# Substitutions in a minibinder against a DUF4364 protein

The target was a DUF4364 domain-containing protein from the TACK group, possibly a single domain of it.

Target sequence: MIKKRTYLDIIAEILSAASVNEGVKKTHIMYRVNLSYNQLHYYLNFLTELNLLETVELSKSKVYKITSKGKEFLKEYEKIGKILTKSST

Starting binder: NDEDMTAEEIIREIRRLQREFRRVYPIAMRHYRRAMGLLMEVPASMGRREPVNQGVAAEGADLAIQVLRDVGQLLEILVRIQRLTRRLRELAQ

Co-folded model of the target and the binder:
């Protein structure tokens, strides 16, 4: 699909962006994933509620970090992409 | 592997894969329907300003992951059938 990103594509991009050890600020996610403020708020709350993403409090800021469950989701998502890439040959 | 298979072996494997697809598909559909039901509750809870039940959220996440596994399994079956079909046509030449 050189088409619009699906819901799953956006979730995977957020989880991938949050896959750094120290976590990432929400503005980094918004920038990297190209989200509006309303989309950012929705997905961050949704993924946190599902425990695919977690918040970590730092002294004056909050960062988002992928959970082990989020890594599991991302792993399965990436497997689908590999299967589809192989089928195009 | 595929290149070492006779035409008869290829046909047998395609039939096996078709049976496996028919077996897995309804199971995958049950997982999908259950996942959709649970995941629709997450946005509804957020709109009602109620805390999401952690058991519901955990089950929803597990089911979403299971649905991705199911999709991967079904896709692998289809891709293998496609490859074997191509090989069968090559042997016919």
């Amino acid at each position: 699909m050189i088409k619009k990103r699906t819901y799953l594509d956006i979730i995977a991009e957020i989880l991938s962006a949050a896959s750094v050890n120290e976590g990432v600020k929400k503005t980094h996610i918004m920038y990297r994933v190209n989200l509006s403020y309303n989309q950012l708020h929705y997905y961050l709350n949704f993924l946190t509620e599902l425990n695919l993403l977690e918040t970590v409090e730092l002294s004056k800021s909050k960062v988002y970090k992928i959970t082990s469950k989020g890594k599991e989701f991302l792993k399965e998502y990436e497997k689908i992409g590999k299967i589809l890439t192989k089928s195009s040959t | 592997n595929d290149e070492d298979m006779t035409a008869e072996e290829i046909i047998r494997e395609i039939r096996r894969l078709q049976r496996e697809f028919r077996r897995v598909y309804p199971i995958a559909m049950r997982h999908y329907r259950r996942a959709m039901g649970l995941l629709m509750e997450v946005p509804a809870s957020m709109g009602r300003r109620e805390p999401v039940n952690q058991g519901v959220a955990a089950e929803g996440a597990d089911l979403a992951i299971q649905v991705l596994r199911d999709v991967g399994q079904l896709l692998e079956i289809l891709v293998r059938i496609q490859r074997l079909t191509r090989r069968l046509r090559e042997l016919a030449q």

All structures and outcomes here came from computational prediction, and none from experiment.

## A61L and R69G

The starting binder served as the first reference. In its second helix, A61 grazed target L50 and L52, while R69 lay against target E76 and formed a salt bridge with it. Together, A61L and R69G were predicted to weaken binding greatly, leaving no reliable bound pose. Leucine may have crowded the interface, while glycine removed the charge pair and tends to destabilize helices.

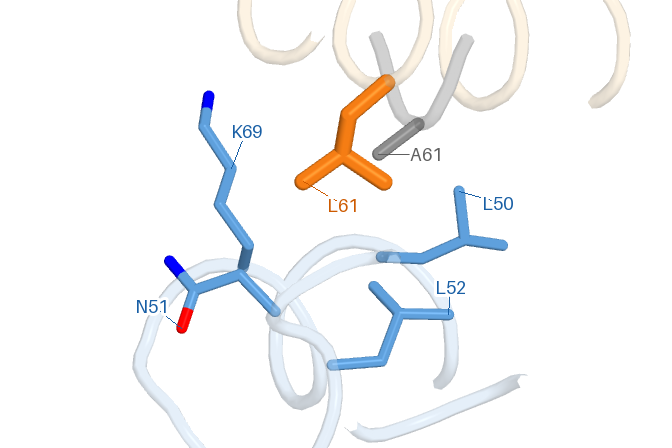
A61L near target L50, L52 and K69, with the old side chain gray, the new one orange and target residues blue. Here and below, any dashes link polar atoms that lie close in one sampled model; the text follows the consensus of the predictions, so the two can differ.

## R69I and L75M

This variant replaced the salt-bridging R69 along with L75, which rested on target L84. The computed verdict was a large loss, with no convincing complex. Isoleucine cannot pair with a carboxylate, a plausible cause, although the more flexible methionine may have contributed.

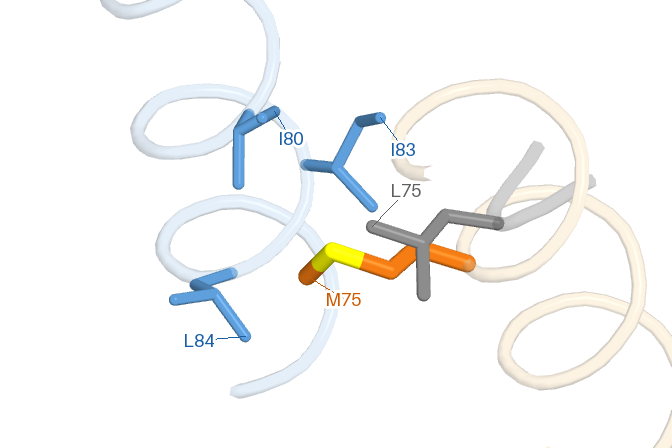
L75M beside target I80, I83 and L84.

## N1H and Q18L

Neither N1, at the binder's tip, nor Q18, in its first helix, made lasting contact with the target. In silico, the pair looked like a wash. The new residues also stayed clear of the target, probably explaining the indifference, and neither was kept.

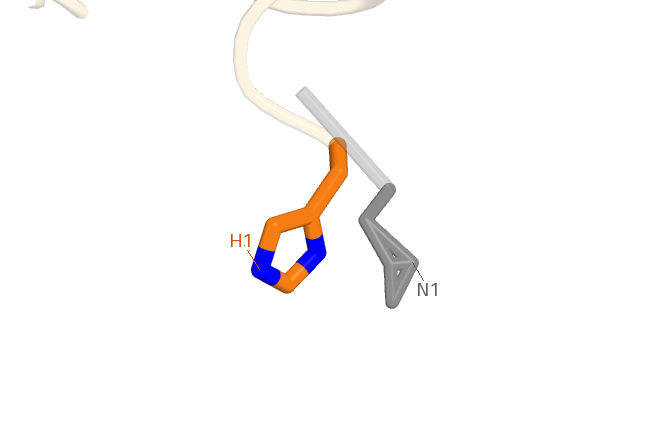
N1H, with no target residue near enough to draw.

## A61L and I65H

A61 sat at the edge of target L50 and L52, and I65 nestled against target K69, E72 and F73. With both substituted, the model predicted much looser binding and could not place the binder with confidence. Polar histidine may suit the patch around F73 poorly, but A61L confounded that reading.

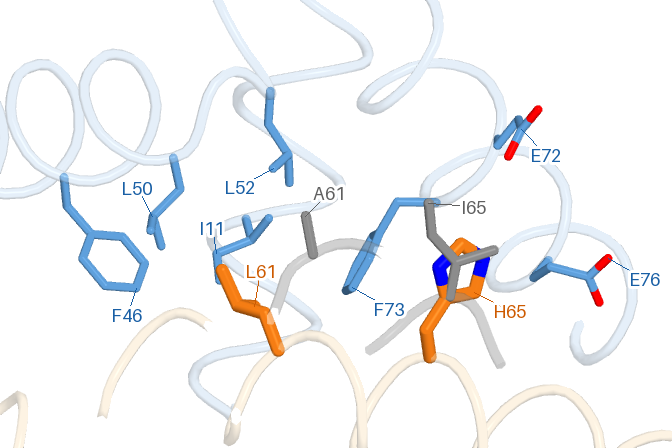
I65H and A61L among target residues including L50, L52, E72 and F73.

## I65F and E76V

Here I65, beside target F73, was changed together with binder E76, which leaned on target I83. Following these substitutions, the modelled complex was far less stable and had no dependable pose. A rigid ring may not fit where isoleucine did, and valine is a poorer helix former than glutamate.

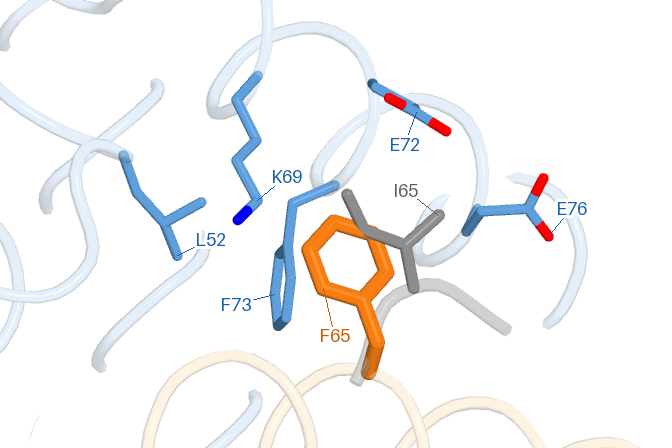
I65F near target K69, E72, F73 and E76.

## L68F

L68 lay among target F73, E76, Y77 and I80. Substituting phenylalanine was predicted to weaken binding severely, and no trustworthy pose emerged. Since hydrophobic character was preserved, the likely problem was the ring's size or shape.

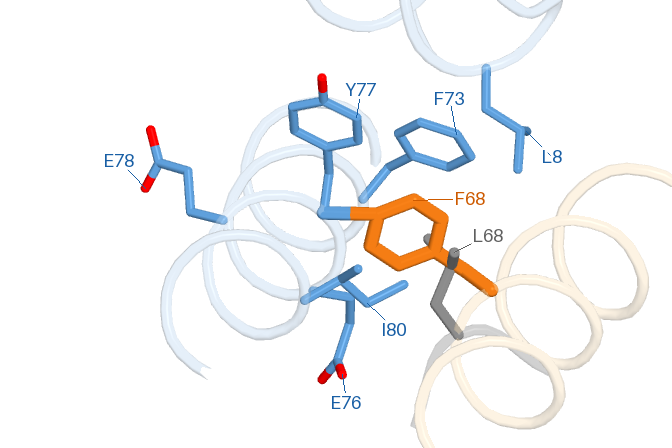
L68F surrounded by target residues including F73, E76, Y77 and I80.

## L68A

The same leucine, in its largely hydrophobic pocket, was next trimmed to alanine. The predicted verdict was a large loss, again without a well-defined complex. Alanine probably left the pocket unfilled. Taken with L68F, this suggested a site closely matched to leucine.

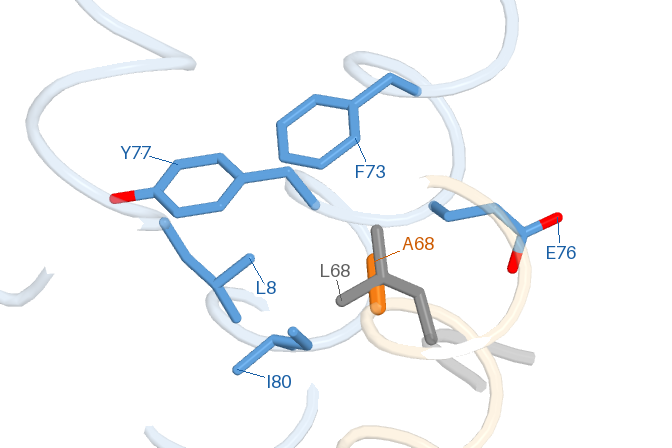
L68A facing target F73, E76, Y77 and I80.

## A57T

A57, early in the second helix, only brushed target E49 and L50. Checked computationally, A57T looked like a downgrade. Threonine made fuller contact with target E49, so the contacts alone did not explain the loss.

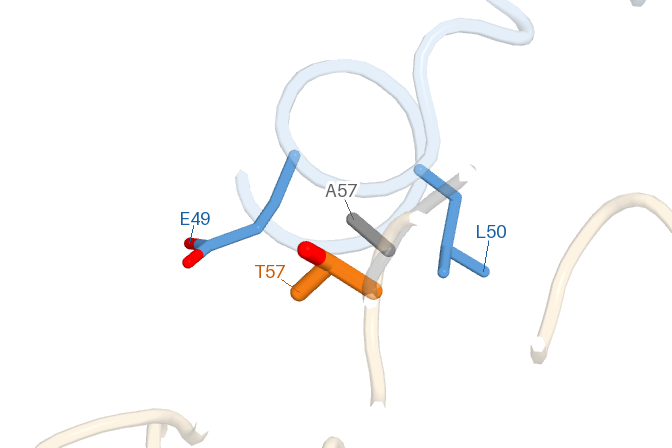
A57T next to target E49 and L50.

## A61M and G72K

Both original residues were small: A61 skimmed target L50 and L52, and G72 skimmed target I80 and I83. Introducing methionine and lysine gave much looser predicted binding, with no credible pose. Either long side chain might have held the helix off the target, and lysine also brought charge to a nonpolar surface.

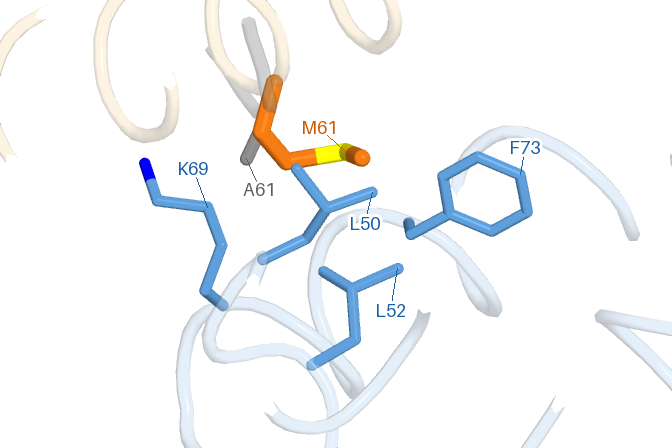
A61M near target L50, L52, K69 and F73.

## L39V

L39, in the first helix, rested against target L50. Following L39V, the complex was predicted to be less stable. Valine touched target F46 instead. Elsewhere, contact with target K69 passed from binder I65 to A61, and binder L68 reached target L8. Shortening this side chain apparently shifted the binder into a less favorable position.

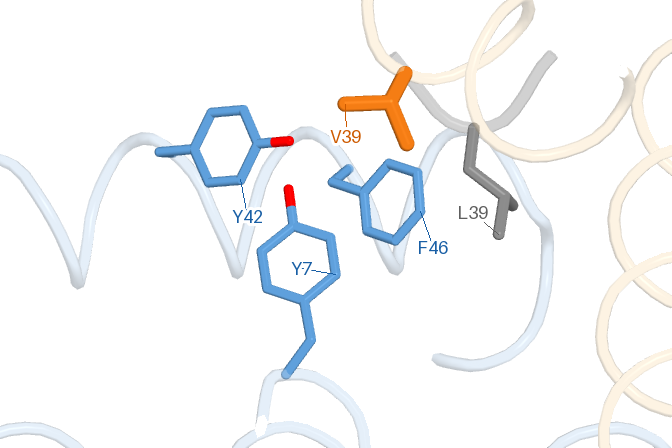
L39V near target Y7, Y42 and F46, with the old binder overlaid on the new pose.

## V42W and P43I

These first-helix neighbors both contacted target F46. The double substitution was predicted to strengthen binding, and it became the reference. W42 still met target F46, but I43 had no consistent target contact and binder L39 lost target L50. The contacts offered no clear explanation, though removing a proline may have steadied the helix.

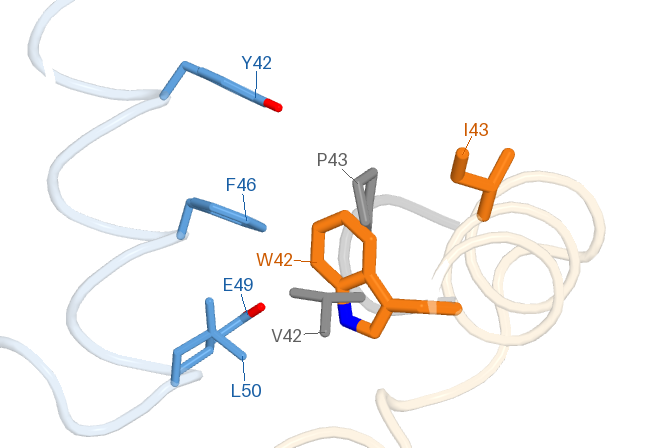
V42W and P43I beside target Y42, F46, E49 and L50.

## A57T and E76L

In the new reference, A57 lightly touched target E49 and L50, and binder E76 lay on target I83. The computed verdict for replacing both was neutral, so neither substitution was retained. T57 pressed against target E49, and L76 maintained the contact with target I83. Leucine might have offset threonine's earlier cost, but the changed reference could also account for the difference.

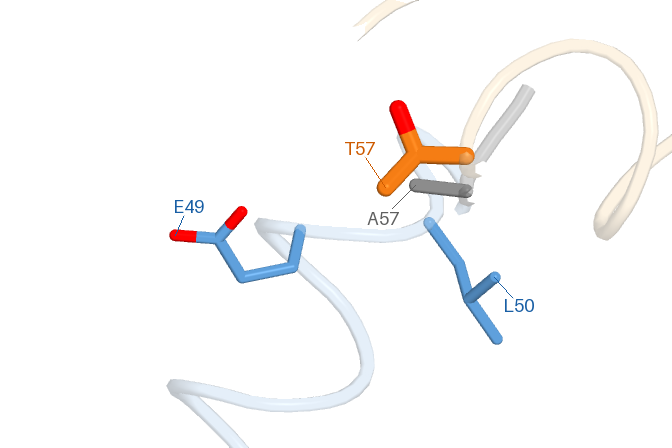
A57T alongside target E49 and L50.

## L75F and V79I

L75 now sat against target I83 and L84, while V79 only just reached target I83 and S87. In silico, enlarging both looked like a downgrade. F75 met target I80 and L84, and I79 engaged target I83 and S87 more fully. The added bulk may have fitted awkwardly, although the contacts did not show why.

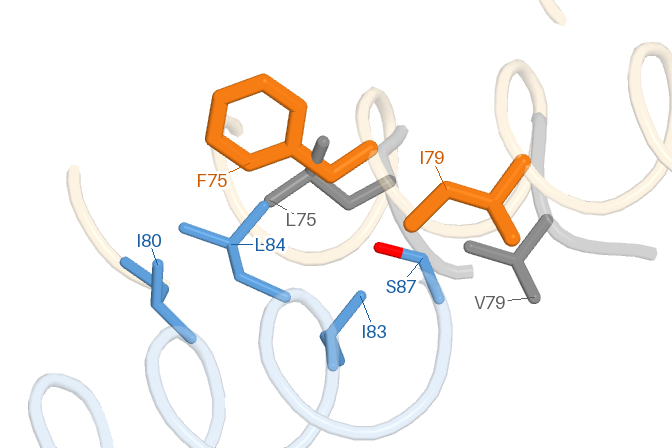
L75F and V79I against target I80, I83, L84 and S87.

## A61V and G72T

In the reference, A61 contacted target L50, and G72 made glancing contact with target I80 and I83. Introducing valine and threonine gave tighter predicted binding, and this variant became the reference. V61 touched both L50 and K69 of the target, while T72 settled onto target I83. These compact, branched side chains probably filled gaps too small for the longer ones tried earlier, though their separate contributions were unknown.

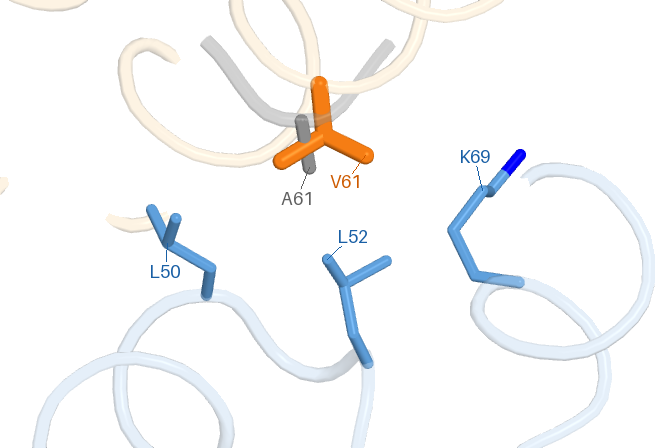
A61V near target L50, L52 and K69.

## R69T and R83K

R69 now formed salt bridges with target E72 and E76, whereas binder R83 had no persistent target contact. Following both substitutions, the predicted complex was far less stable. T69 scarcely reached target E76, and K83 stayed off the interface. Losing the salt bridges was the likeliest cause, consistent with the earlier variants lacking R69, although each carried a second substitution.

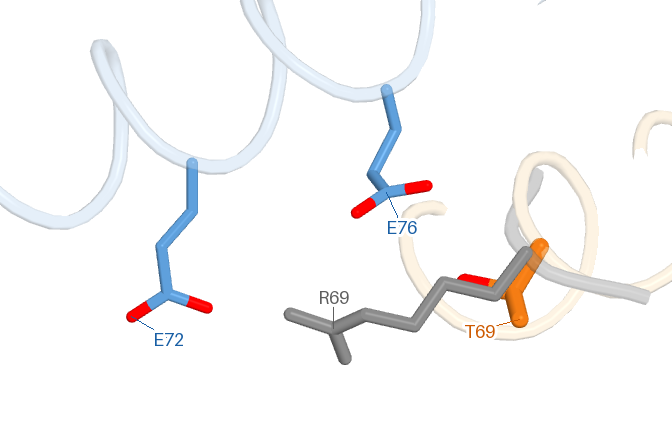
R69T opposite target E72 and E76.

## Q54K and V61F

Binder Q54 had no regular partner on the target, while V61 lay against target L50 and K69. The pair was predicted to weaken binding drastically, and the pose became uncertain. Crowding by phenylalanine seemed the more likely cause, since variants with leucine or methionine there had fared similarly.

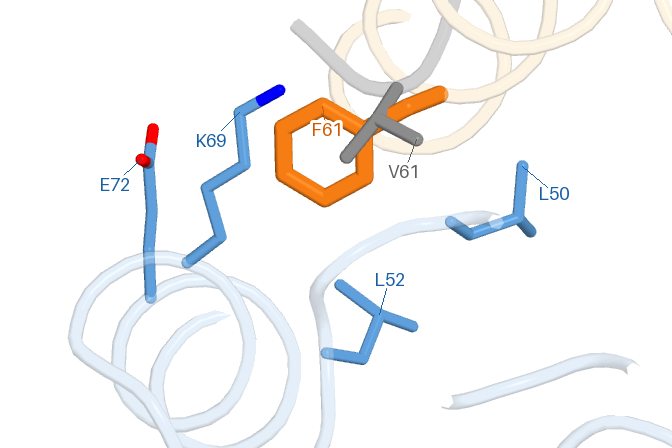
V61F near target L50, L52, K69 and E72.

## W42V

W42 spread across target F46, E49 and L50. This variant restored the original valine while keeping I43. The predicted verdict was a large gain, and it became the reference. V42 contacted target F46 and L50, while binder L39, I43 and M46 gained contacts with target L50, F46 and N45, respectively. Tryptophan had probably propped the helix away from the target, suggesting that the earlier gain came from P43I despite its partner.

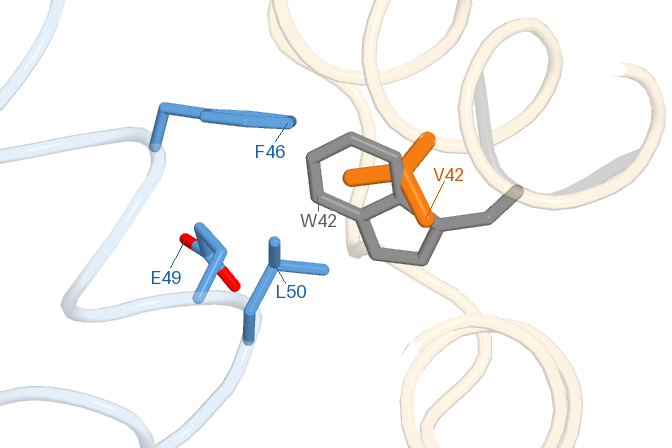
W42V beside target F46, E49 and L50.

## The resulting design

That last variant was the best overall, differing from the starting binder by P43I, A61V and G72T. Its predicted binding was far better than at the start, and its interface was modelled with confidence.

Final binder: NDEDMTAEEIIREIRRLQREFRRVYPIAMRHYRRAMGLLMEVIASMGRREPVNQGVAAEGVDLAIQVLRDVTQLLEILVRIQRLTRRLRELAQ

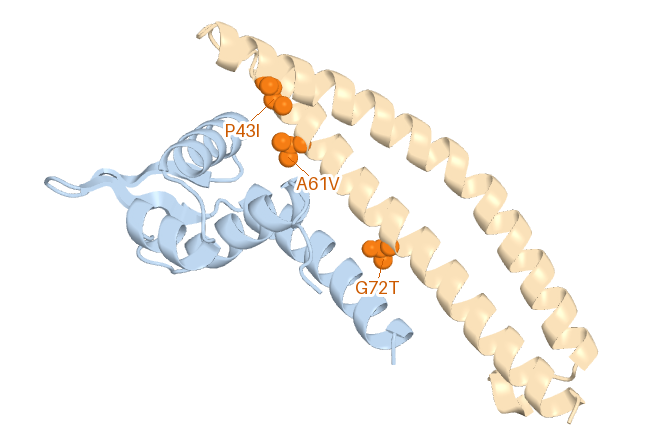
The final complex, with the target pale blue, the binder pale orange and side chains that differ from the start as orange spheres.

## What this target wants from a binder

The predictions favored closely fitted aliphatic side chains over the target's hydrophobic surface. In the binder's first helix, L39, V42 and I43 covered target F46 and L50, supported by M46 and the loop residue V52 near target E49. Position 39 did better with leucine than valine, and position 42 with valine than tryptophan.

In the second helix, the favored pattern was a compact V61 at target L50 and K69, I65 at target F73, and L68 among target F73, E76 and I80. V71, T72, L75 and binder E76 continued along target I80, I83 and L84. Charge pairs complemented this packing: binder R69 bridged target E72 and E76, while binder D62, never varied, paired with target K69.

The predictions argued against shrinking or enlarging L68 and, less directly, against removing R69 or placing long side chains at binder positions 61 and 72. Aromatic replacements at the interface generally fared poorly, and extra contact alone did not ensure better predicted binding.